Side-chain replacements in a nanobody against a WbqC-like protein

The target is a WbqC-like protein from unclassified Bacteroidota: MIILSSHYLPCIEWFRALLSEQDVIIDIHEHFLKQTYRNRANILSSNGKLALSIPVKKFANHTPIVDIKIENGFPWQHQHWQAIVSAYNSAPYFLYYQDYFKPLFEKEFTSLVEWNTELLKVCLKLMKLDLSIQYSDNYYKCMSDDVDYRMLISPKNKEEVITPTYHQVFSEKLLFEPNLSIVDVLFNHGPRWKEFL

The starting nanobody, with both chains numbered sequentially rather than by an antibody scheme: EVQLVESGGGLVQPGGSLRLSCAASGSTFEILLMAWYRQAPGKGRELVAGINSKGLTQYADSVKGRFTISRDNAKNTLYLQMNSLRPEDTAVYYCAFLIEDLVTDEDKEYWGQGTLVTVSS

Predicted structure:
Amino acid sequence: MIILSSHYLPCIEWFRALLSEQDVIIDIHEHFLKQTYRNRANILSSNGKLALSIPVKKFANHTPIVDIKIENGFPWQHQHWQAIVSAYNSAPYFLYYQDYFKPLFEKEFTSLVEWNTELLKVCLKLMKLDLSIQYSDNYYKCMSDDVDYRMLISPKNKEEVITPTYHQVFSEKLLFEPNLSIVDVLFNHGPRWKEFL
Amino acid sequence: EVQLVESGGGLVQPGGSLRLSCAASGSTFEILLMAWYRQAPGKGRELVAGINSKGLTQYADSVKGRFTISRDNAKNTLYLQMNSLRPEDTAVYYCAFLIEDLVTDEDKEYWGQGTLVTVSS
Repeated sequence: MIILSSHYLPCIEWFRALLSEQDVIIDIHEHFLKQTYRNRANILSSNGKLALSIPVKKFANHTPIVDIKIENGFPWQHQHWQAIVSAYNSAPYFLYYQDYFKPLFEKEFTSLVEWNTELLKVCLKLMKLDLSIQYSDNYYKCMSDDVDYRMLISPKNKEEVITPTYHQVFSEKLLFEPNLSIVDVLFNHGPRWKEFL
Repeated sequence: EVQLVESGGGLVQPGGSLRLSCAASGSTFEILLMAWYRQAPGKGRELVAGINSKGLTQYADSVKGRFTISRDNAKNTLYLQMNSLRPEDTAVYYCAFLIEDLVTDEDKEYWGQGTLVTVSS
């Protein structure tokens, strides 16, 4: 069993684990950890790597991620959408794919897991993947044969992620940024996304 | 299977105009996105202009204001009107269609063979 966390616009590494041909469970009853991909997605702007962080309401220690609430007192959906448009409006497939993402950024969400899940559904639809995603009912206890990515796929992990290089919007001016949100691959390469995982 | 055929390339003086065409033929499909790319000698392929099924357009900064992308849905034909041509516009121009196959529900990208545009005094 491969064990994943619920991530915001998950990175390439997260999708490689999802598509590894092993059974996958997303643990929505794990304790939420701040400053992780659970509420942060990395994109490539004209000024370099940009972290989009979803503000969350105050939470107690050991709060399950399924119980984490978004702080909608900040205009974060508008700010994130503007950042995505600014980063990708010249990407070849953004002109088509934006119609699938934009409605979610115009609808209010209170649950972080619900938000992450709806965006994941859009990504899977655009990738033409018909996957049955298993979600935990309780904290998933890791077994000896499992591969647990809940702590390994993190913006704080400095271990090099080896992925294929590909054209990014600002390749003429910026060095290649590995392991960004899957949207970087989708907006630049569309149906060829498999080549870059 | 879908086939794309470009035409309208040629030799033109700086400041001149050309109109490129790209006709699609084939079986049952839905066109999701159409685009023009170009590749100059010794350079990578770059996006020039795109148009989606709703008529929204995008242009490379280097051609904005000089080039106009358009489509004729009845003929499944894509156009590129190129005005105020410069030597830097010299390239092989390719059309590309992103197409949904209505039988398999797969998205596929099809490319034309290319048409040469030379801008030279």

All structures here are modeled, and every effect on binding is a prediction drawn from them, not a measurement.

Candidate 1 makes the replacement Glu100Tyr in the nanobody's CDR3, and predicted binding is essentially unchanged. The glutamate forms a salt bridge with target Lys128, which the tyrosine only grazes, and the bridge from binder Asp105 to that lysine also disappears. Losing both costs surprisingly little, and the starting design stays as the baseline.

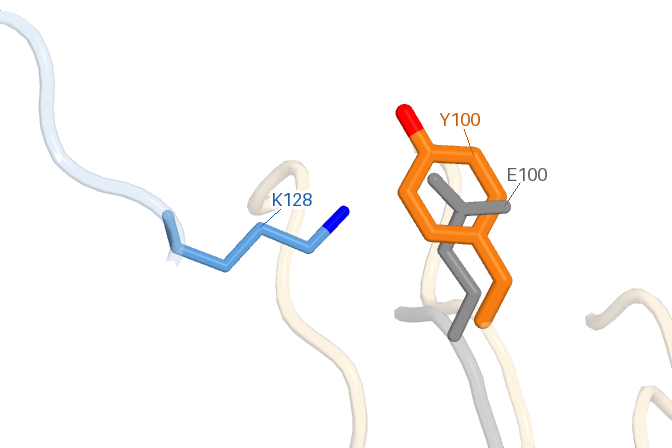
Glu100Tyr beside target Lys128, with the old side chain in gray, the new one in orange and the target in blue. Only one of the repeated predictions is pictured each time, with dashes for its possible hydrogen bonds; the description keeps to bonds found in a majority of the models.

Candidate 2 tries Leu98Phe, also in CDR3, and is far inferior by the score. The leucine nestles against target Tyr93, Tyr96 and Pro191, whereas the phenylalanine variant cannot be placed reliably on the target. A rigid ring may be too bulky for this hydrophobic spot.

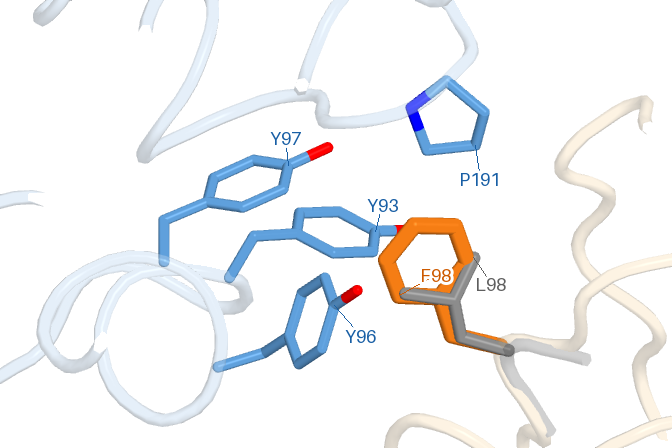
Leu98Phe with target Tyr93, Tyr96, Tyr97 and Pro191.

Candidate 3 combines Leu33Ile in CDR1, Gly50Tyr and Asn52Asp in CDR2, and Leu98Asp. The calculation strongly disfavors it, and no dependable binding mode emerges. In the baseline, Leu33 lies against target Tyr93 and Leu95, Gly50 skims Leu95, and Asn52 both touches Leu95 and hydrogen-bonds to its backbone. Putting a charge in place of the hydrophobic Leu98 is a plausible problem, but the four effects cannot be separated.

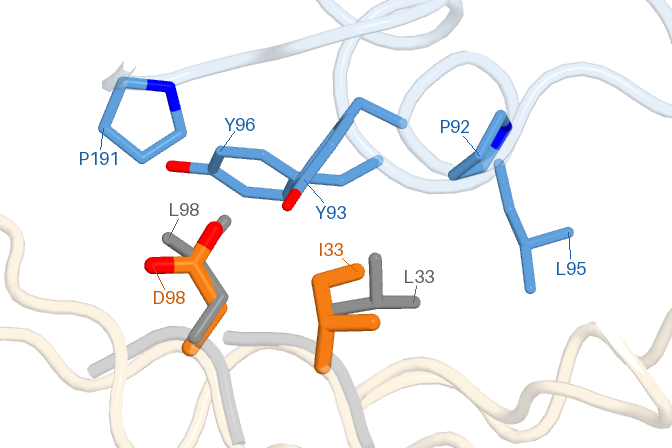
Leu33Ile and Leu98Asp, overlaid on the baseline pose, near target Tyr93, Leu95, Tyr96 and Pro191.

Candidate 4 carries Glu100Asn, which is expected to enhance affinity. Like the tyrosine, asparagine gives up the salt bridge and hardly reaches target Lys128, but this time the Asp105 bridge survives, and binder Lys54 gains packing against target Asp99. With Asp105 and Asp107 already serving the lysine, a third acid may be surplus. This becomes the baseline.

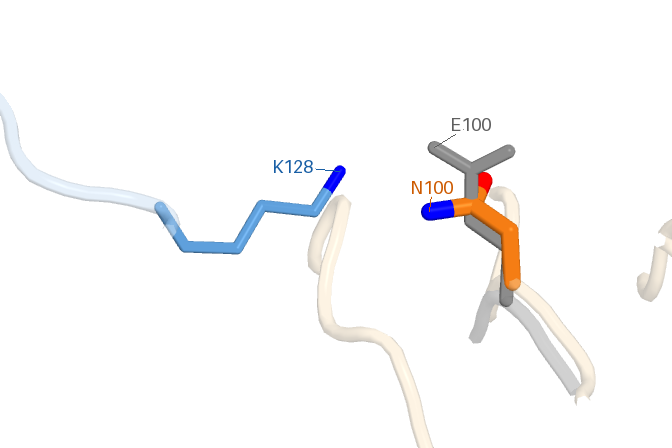
Glu100Asn beside target Lys128.

With Leu32Phe in CDR1, candidate 5 has sharply reduced predicted binding. Both side chains rest against target Tyr96, so the contacts do not explain the drop. Leucine stays.

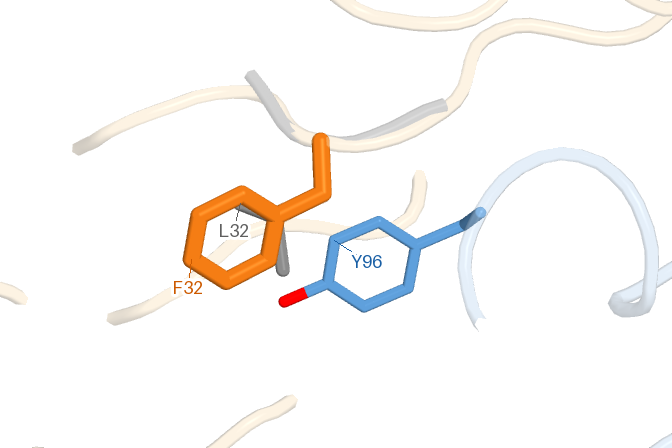
Leu32Phe beside target Tyr96.

Candidate 6 introduces Gln58Tyr in CDR2 and is superior by the score. Glutamine contacts only target Leu95, while tyrosine also covers the loop residues Asn89 and Ser90, and binder Asn52 picks up a hydrogen bond to target Asp99. The broad ring probably buries surface that glutamine leaves exposed. Tyr58 joins the baseline.

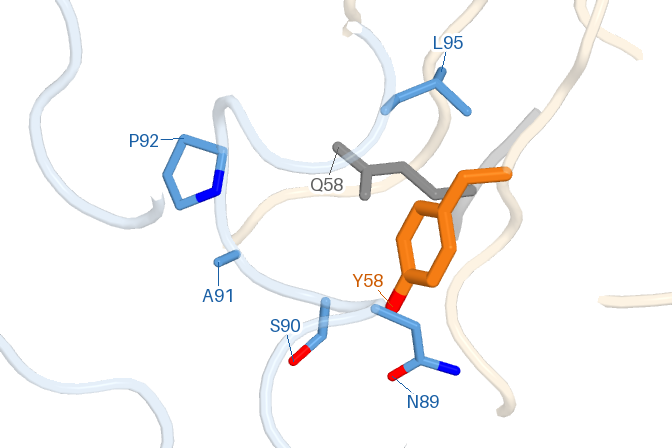
Gln58Tyr with target Asn89, Ser90, Ala91, Pro92 and Leu95.

Candidate 7 brings together Leu32Ile, Gly50Ala, Leu56Asn in CDR2 and Glu109Gln in CDR3. It is expected to reduce affinity greatly, and its docking is uncertain. The original residues supply Leu32's contact with target Tyr96, Leu56's contact with target Leu95 beside Gly50, and Glu109's hydrogen bond to target Tyr93. The replacements look modest, but they affect all three CDRs, and none can be singled out.

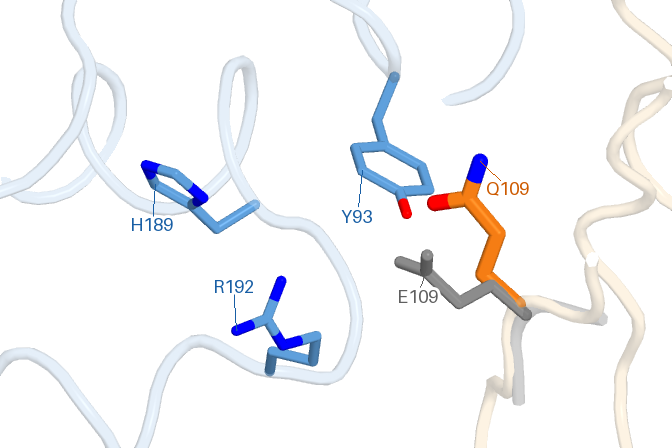
Glu109Gln, superimposed on the baseline pose, with target Tyr93, His189 and Arg192.

Candidate 8 has Leu33Met, Leu56Arg, and the CDR3 pair Asp107Ile and Lys108Tyr. Predicted binding is improved. Met33 keeps the contacts that leucine makes in the baseline with target Tyr93, Leu95 and Tyr96. Arg56 still lies along target Leu95, and adds contact with Gln98 and a salt bridge to Asp99, although it comes near the like charge of Lys102.

In CDR3, Ile107 gives up aspartate's salt bridge but stays against target Lys128 and reaches Pro191, both of which offer nonpolar carbon surface. Tyr108 makes no lasting contact, where lysine only brushed Pro191, and binder Glu109 now also leans on target Tyr93. The gain belongs to the set, and all four replacements enter the baseline.

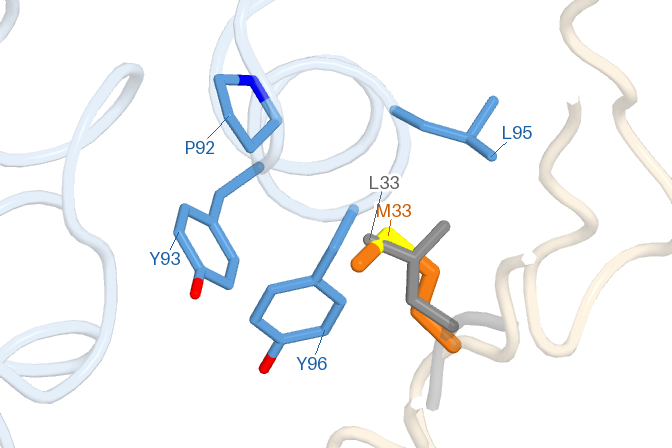
Leu33Met with target Pro92, Tyr93, Leu95 and Tyr96.

Candidate 9 is the reversion Tyr58Gln, and it is heavily disfavored by the calculation. Contact with target Asn89 and Ser90 vanishes, leaving only Leu95. Tyrosine is thus preferred over glutamine in two backgrounds, which supports the value of covering that loop.

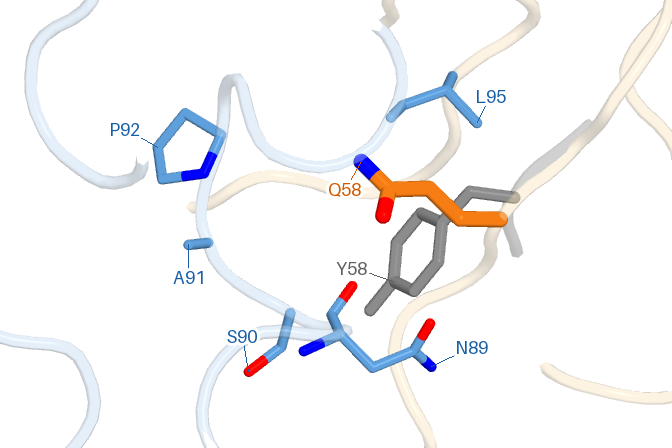
Tyr58Gln with target Asn89, Ser90, Ala91, Pro92 and Leu95.

Ile107Ser, in candidate 10, is inferior by the score. Serine still meets target Pro191 but loses Lys128. A larger nonpolar side chain seems better able to span the two, so isoleucine stays.

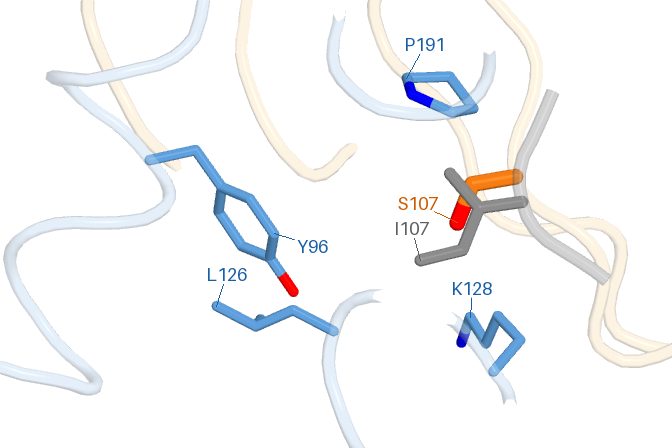
Ile107Ser with target Tyr96, Leu126, Lys128 and Pro191.

Candidate 11 contains Gly50Asp, Lys54Arg, Tyr58Ile and Glu109Tyr. Predicted binding is greatly reduced, and the model finds no convincing arrangement of the complex. Binder Lys54 by now has only marginal contact with target Asp99, so likelier causes are the missing Tyr58 ring, the removal of Glu109 from target Tyr93, or a new charge next to target Leu95.

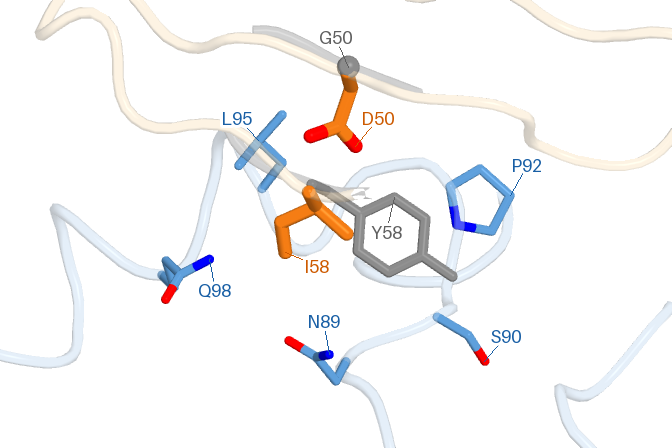
Tyr58Ile and Gly50Asp, overlaid on the baseline pose, with target Asn89, Ser90, Pro92, Leu95 and Gln98.

Candidate 12 makes Gly50Lys alone and is far inferior by the score, with no trustworthy placement on the target. Glycine makes only glancing contact with target Leu95, so its value may lie in the room it leaves. That would fit the candidates with tyrosine, alanine or aspartate here, though each of those has other replacements.

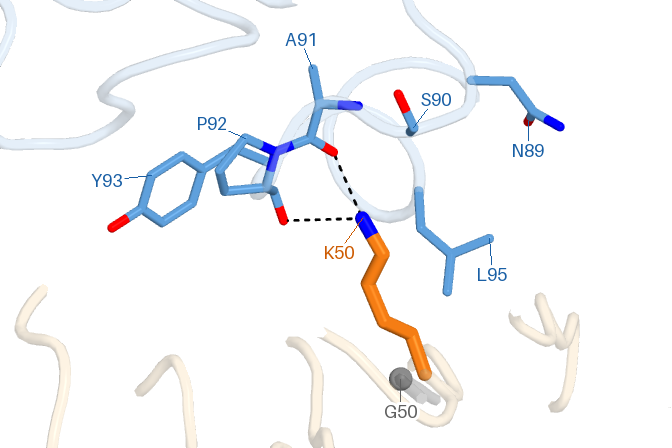
Gly50Lys with target Asn89 through Tyr93 and Leu95.

In candidate 13, Ile51Pro in CDR2 is expected to reduce affinity severely, and the binding mode is again unresolved. Isoleucine hardly contacts target Leu95, so lost packing at the interface is an unlikely cause. Proline restricts the backbone and lacks an amide hydrogen, and it may distort the strand leading to binder Asn52.

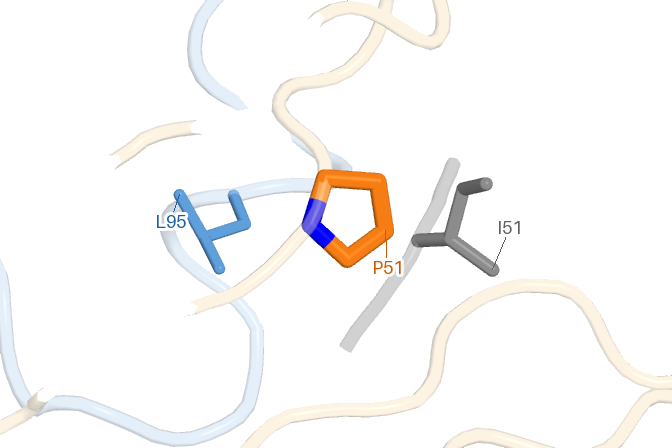
Ile51Pro near target Leu95.

Candidate 14 tests Asp105Gly in CDR3, and predicted binding is reduced. The salt bridge to target Lys128 gives way to a hydrogen bond from the glycine backbone. With Glu100 and Asp107 already replaced, this removes the binder's only remaining bridge to that lysine, and a neutral bond apparently does not compensate.

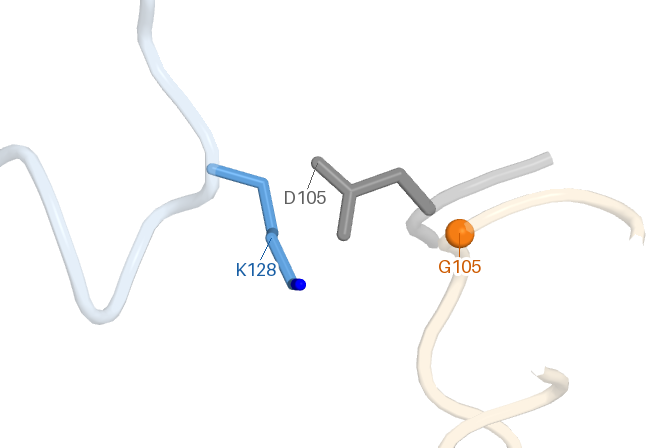
Asp105Gly beside target Lys128.

Candidate 15 combines Gly50Ile, Asn52Gln, Tyr58His and Asn100Leu. It is strongly disfavored by the calculation and has no well-defined pose. Asn100 contributes little direct contact, but a longer side chain at 52 could misalign the hydrogen bonds to the target's Leu95 backbone and Asp99. Filling position 50 and shrinking the ring at 58 are equally plausible causes.

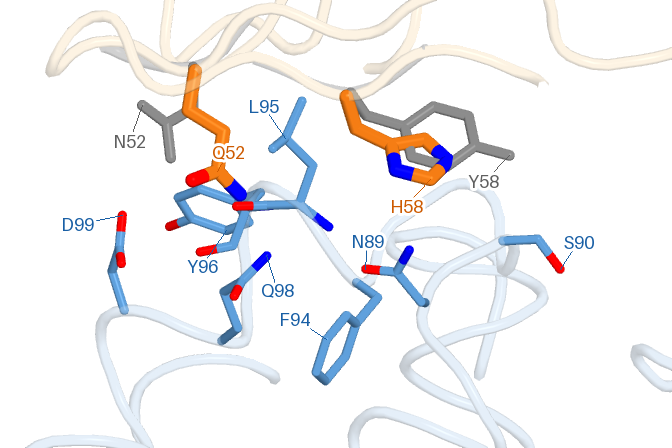
Tyr58His and Asn52Gln, superimposed on the baseline pose, with target Asn89, Ser90, Leu95, Gln98 and Asp99.

Candidate 16, with Leu32Met, Leu98Ile, Ile107Pro and Glu109Asp, is much inferior by the score. The nanobody shifts on the target. Met32 keeps target Tyr96, but Ile98 holds only Tyr96 of leucine's three partners, Pro107 loses Lys128 and just grazes Pro191, and the shorter Asp109 no longer holds Tyr93. Binder Asn52 also loses its bond to target Asp99, and Arg56 pulls away from Leu95 and Gln98. Even similar side chains can apparently unseat a distant loop when replaced together.

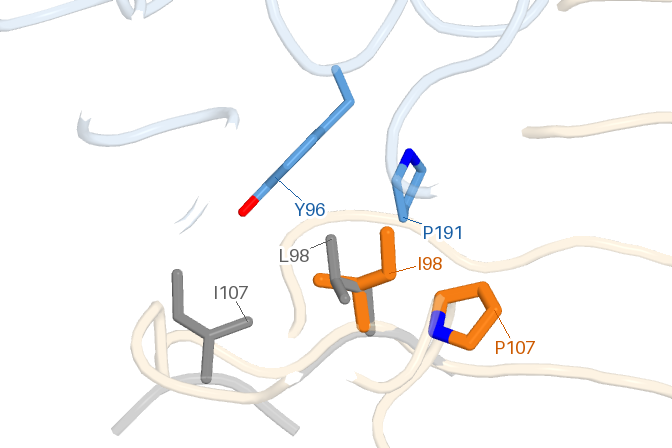
Leu98Ile and Ile107Pro with target Tyr96 and Pro191, with the baseline binder laid onto the new pose.

Candidate 17 carries Leu32Met, Ile51Tyr, Tyr58His and Leu98Val, and predicted binding is markedly reduced. No reliable complex is obtained. Valine may be too short to span target Tyr93, Tyr96 and Pro191, and histidine may cover Asn89 and Ser90 less well, but neither is tested alone.

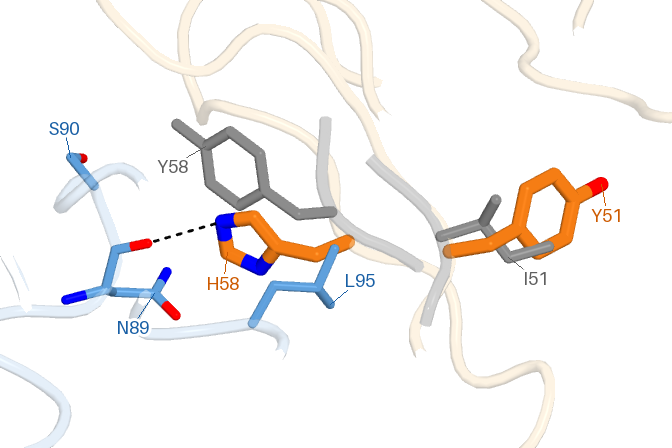
Tyr58His and Ile51Tyr with target Asn89, Ser90 and Leu95.

The best design overall is candidate 8, which carries Leu33Met, Leu56Arg, Gln58Tyr, Glu100Asn, Asp107Ile and Lys108Tyr. It is far superior to the start by the score, although its modeled interface is only moderately certain.

Its sequence is: EVQLVESGGGLVQPGGSLRLSCAASGSTFEILMMAWYRQAPGKGRELVAGINSKGRTYYADSVKGRFTISRDNAKNTLYLQMNSLRPEDTAVYYCAFLINDLVTDEIYEYWGQGTLVTVSS

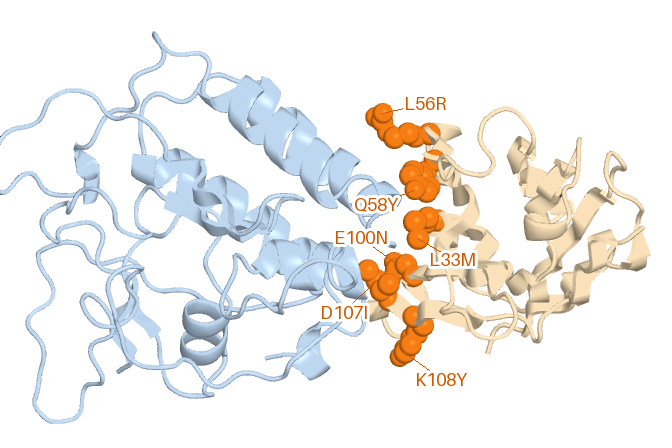
The final complex, with the target in pale blue, the nanobody in pale orange and the side chains that differ from the start as orange spheres.

For this target, the predictions favor a close hydrophobic fit around its Tyr93, Leu95, Tyr96 and Pro191. On the binder, that means leucine at 32 and 98, methionine or leucine at 33, and isoleucine at 107 reaching across to target Lys128. Tyrosine at 58, covering the target's Asn89 and Ser90, is the best-supported gain.

Around that patch, the favored design has a few well-placed polar groups. Binder Asp105 pairs with target Lys128, while position 100 does better as a small neutral asparagine than as another acid. Binder Asn52 bonds to the target's Leu95 backbone and Asp99, Arg56 also pairs with Asp99, and Glu109 bonds to Tyr93, though these three positions are never varied alone.

The calculations argue against phenylalanine at binder positions 32 and 98, proline at 51, and trimming the side chains at 58, 105 or 107. They also favor leaving Gly50 alone, since every candidate with a side chain there fares much worse.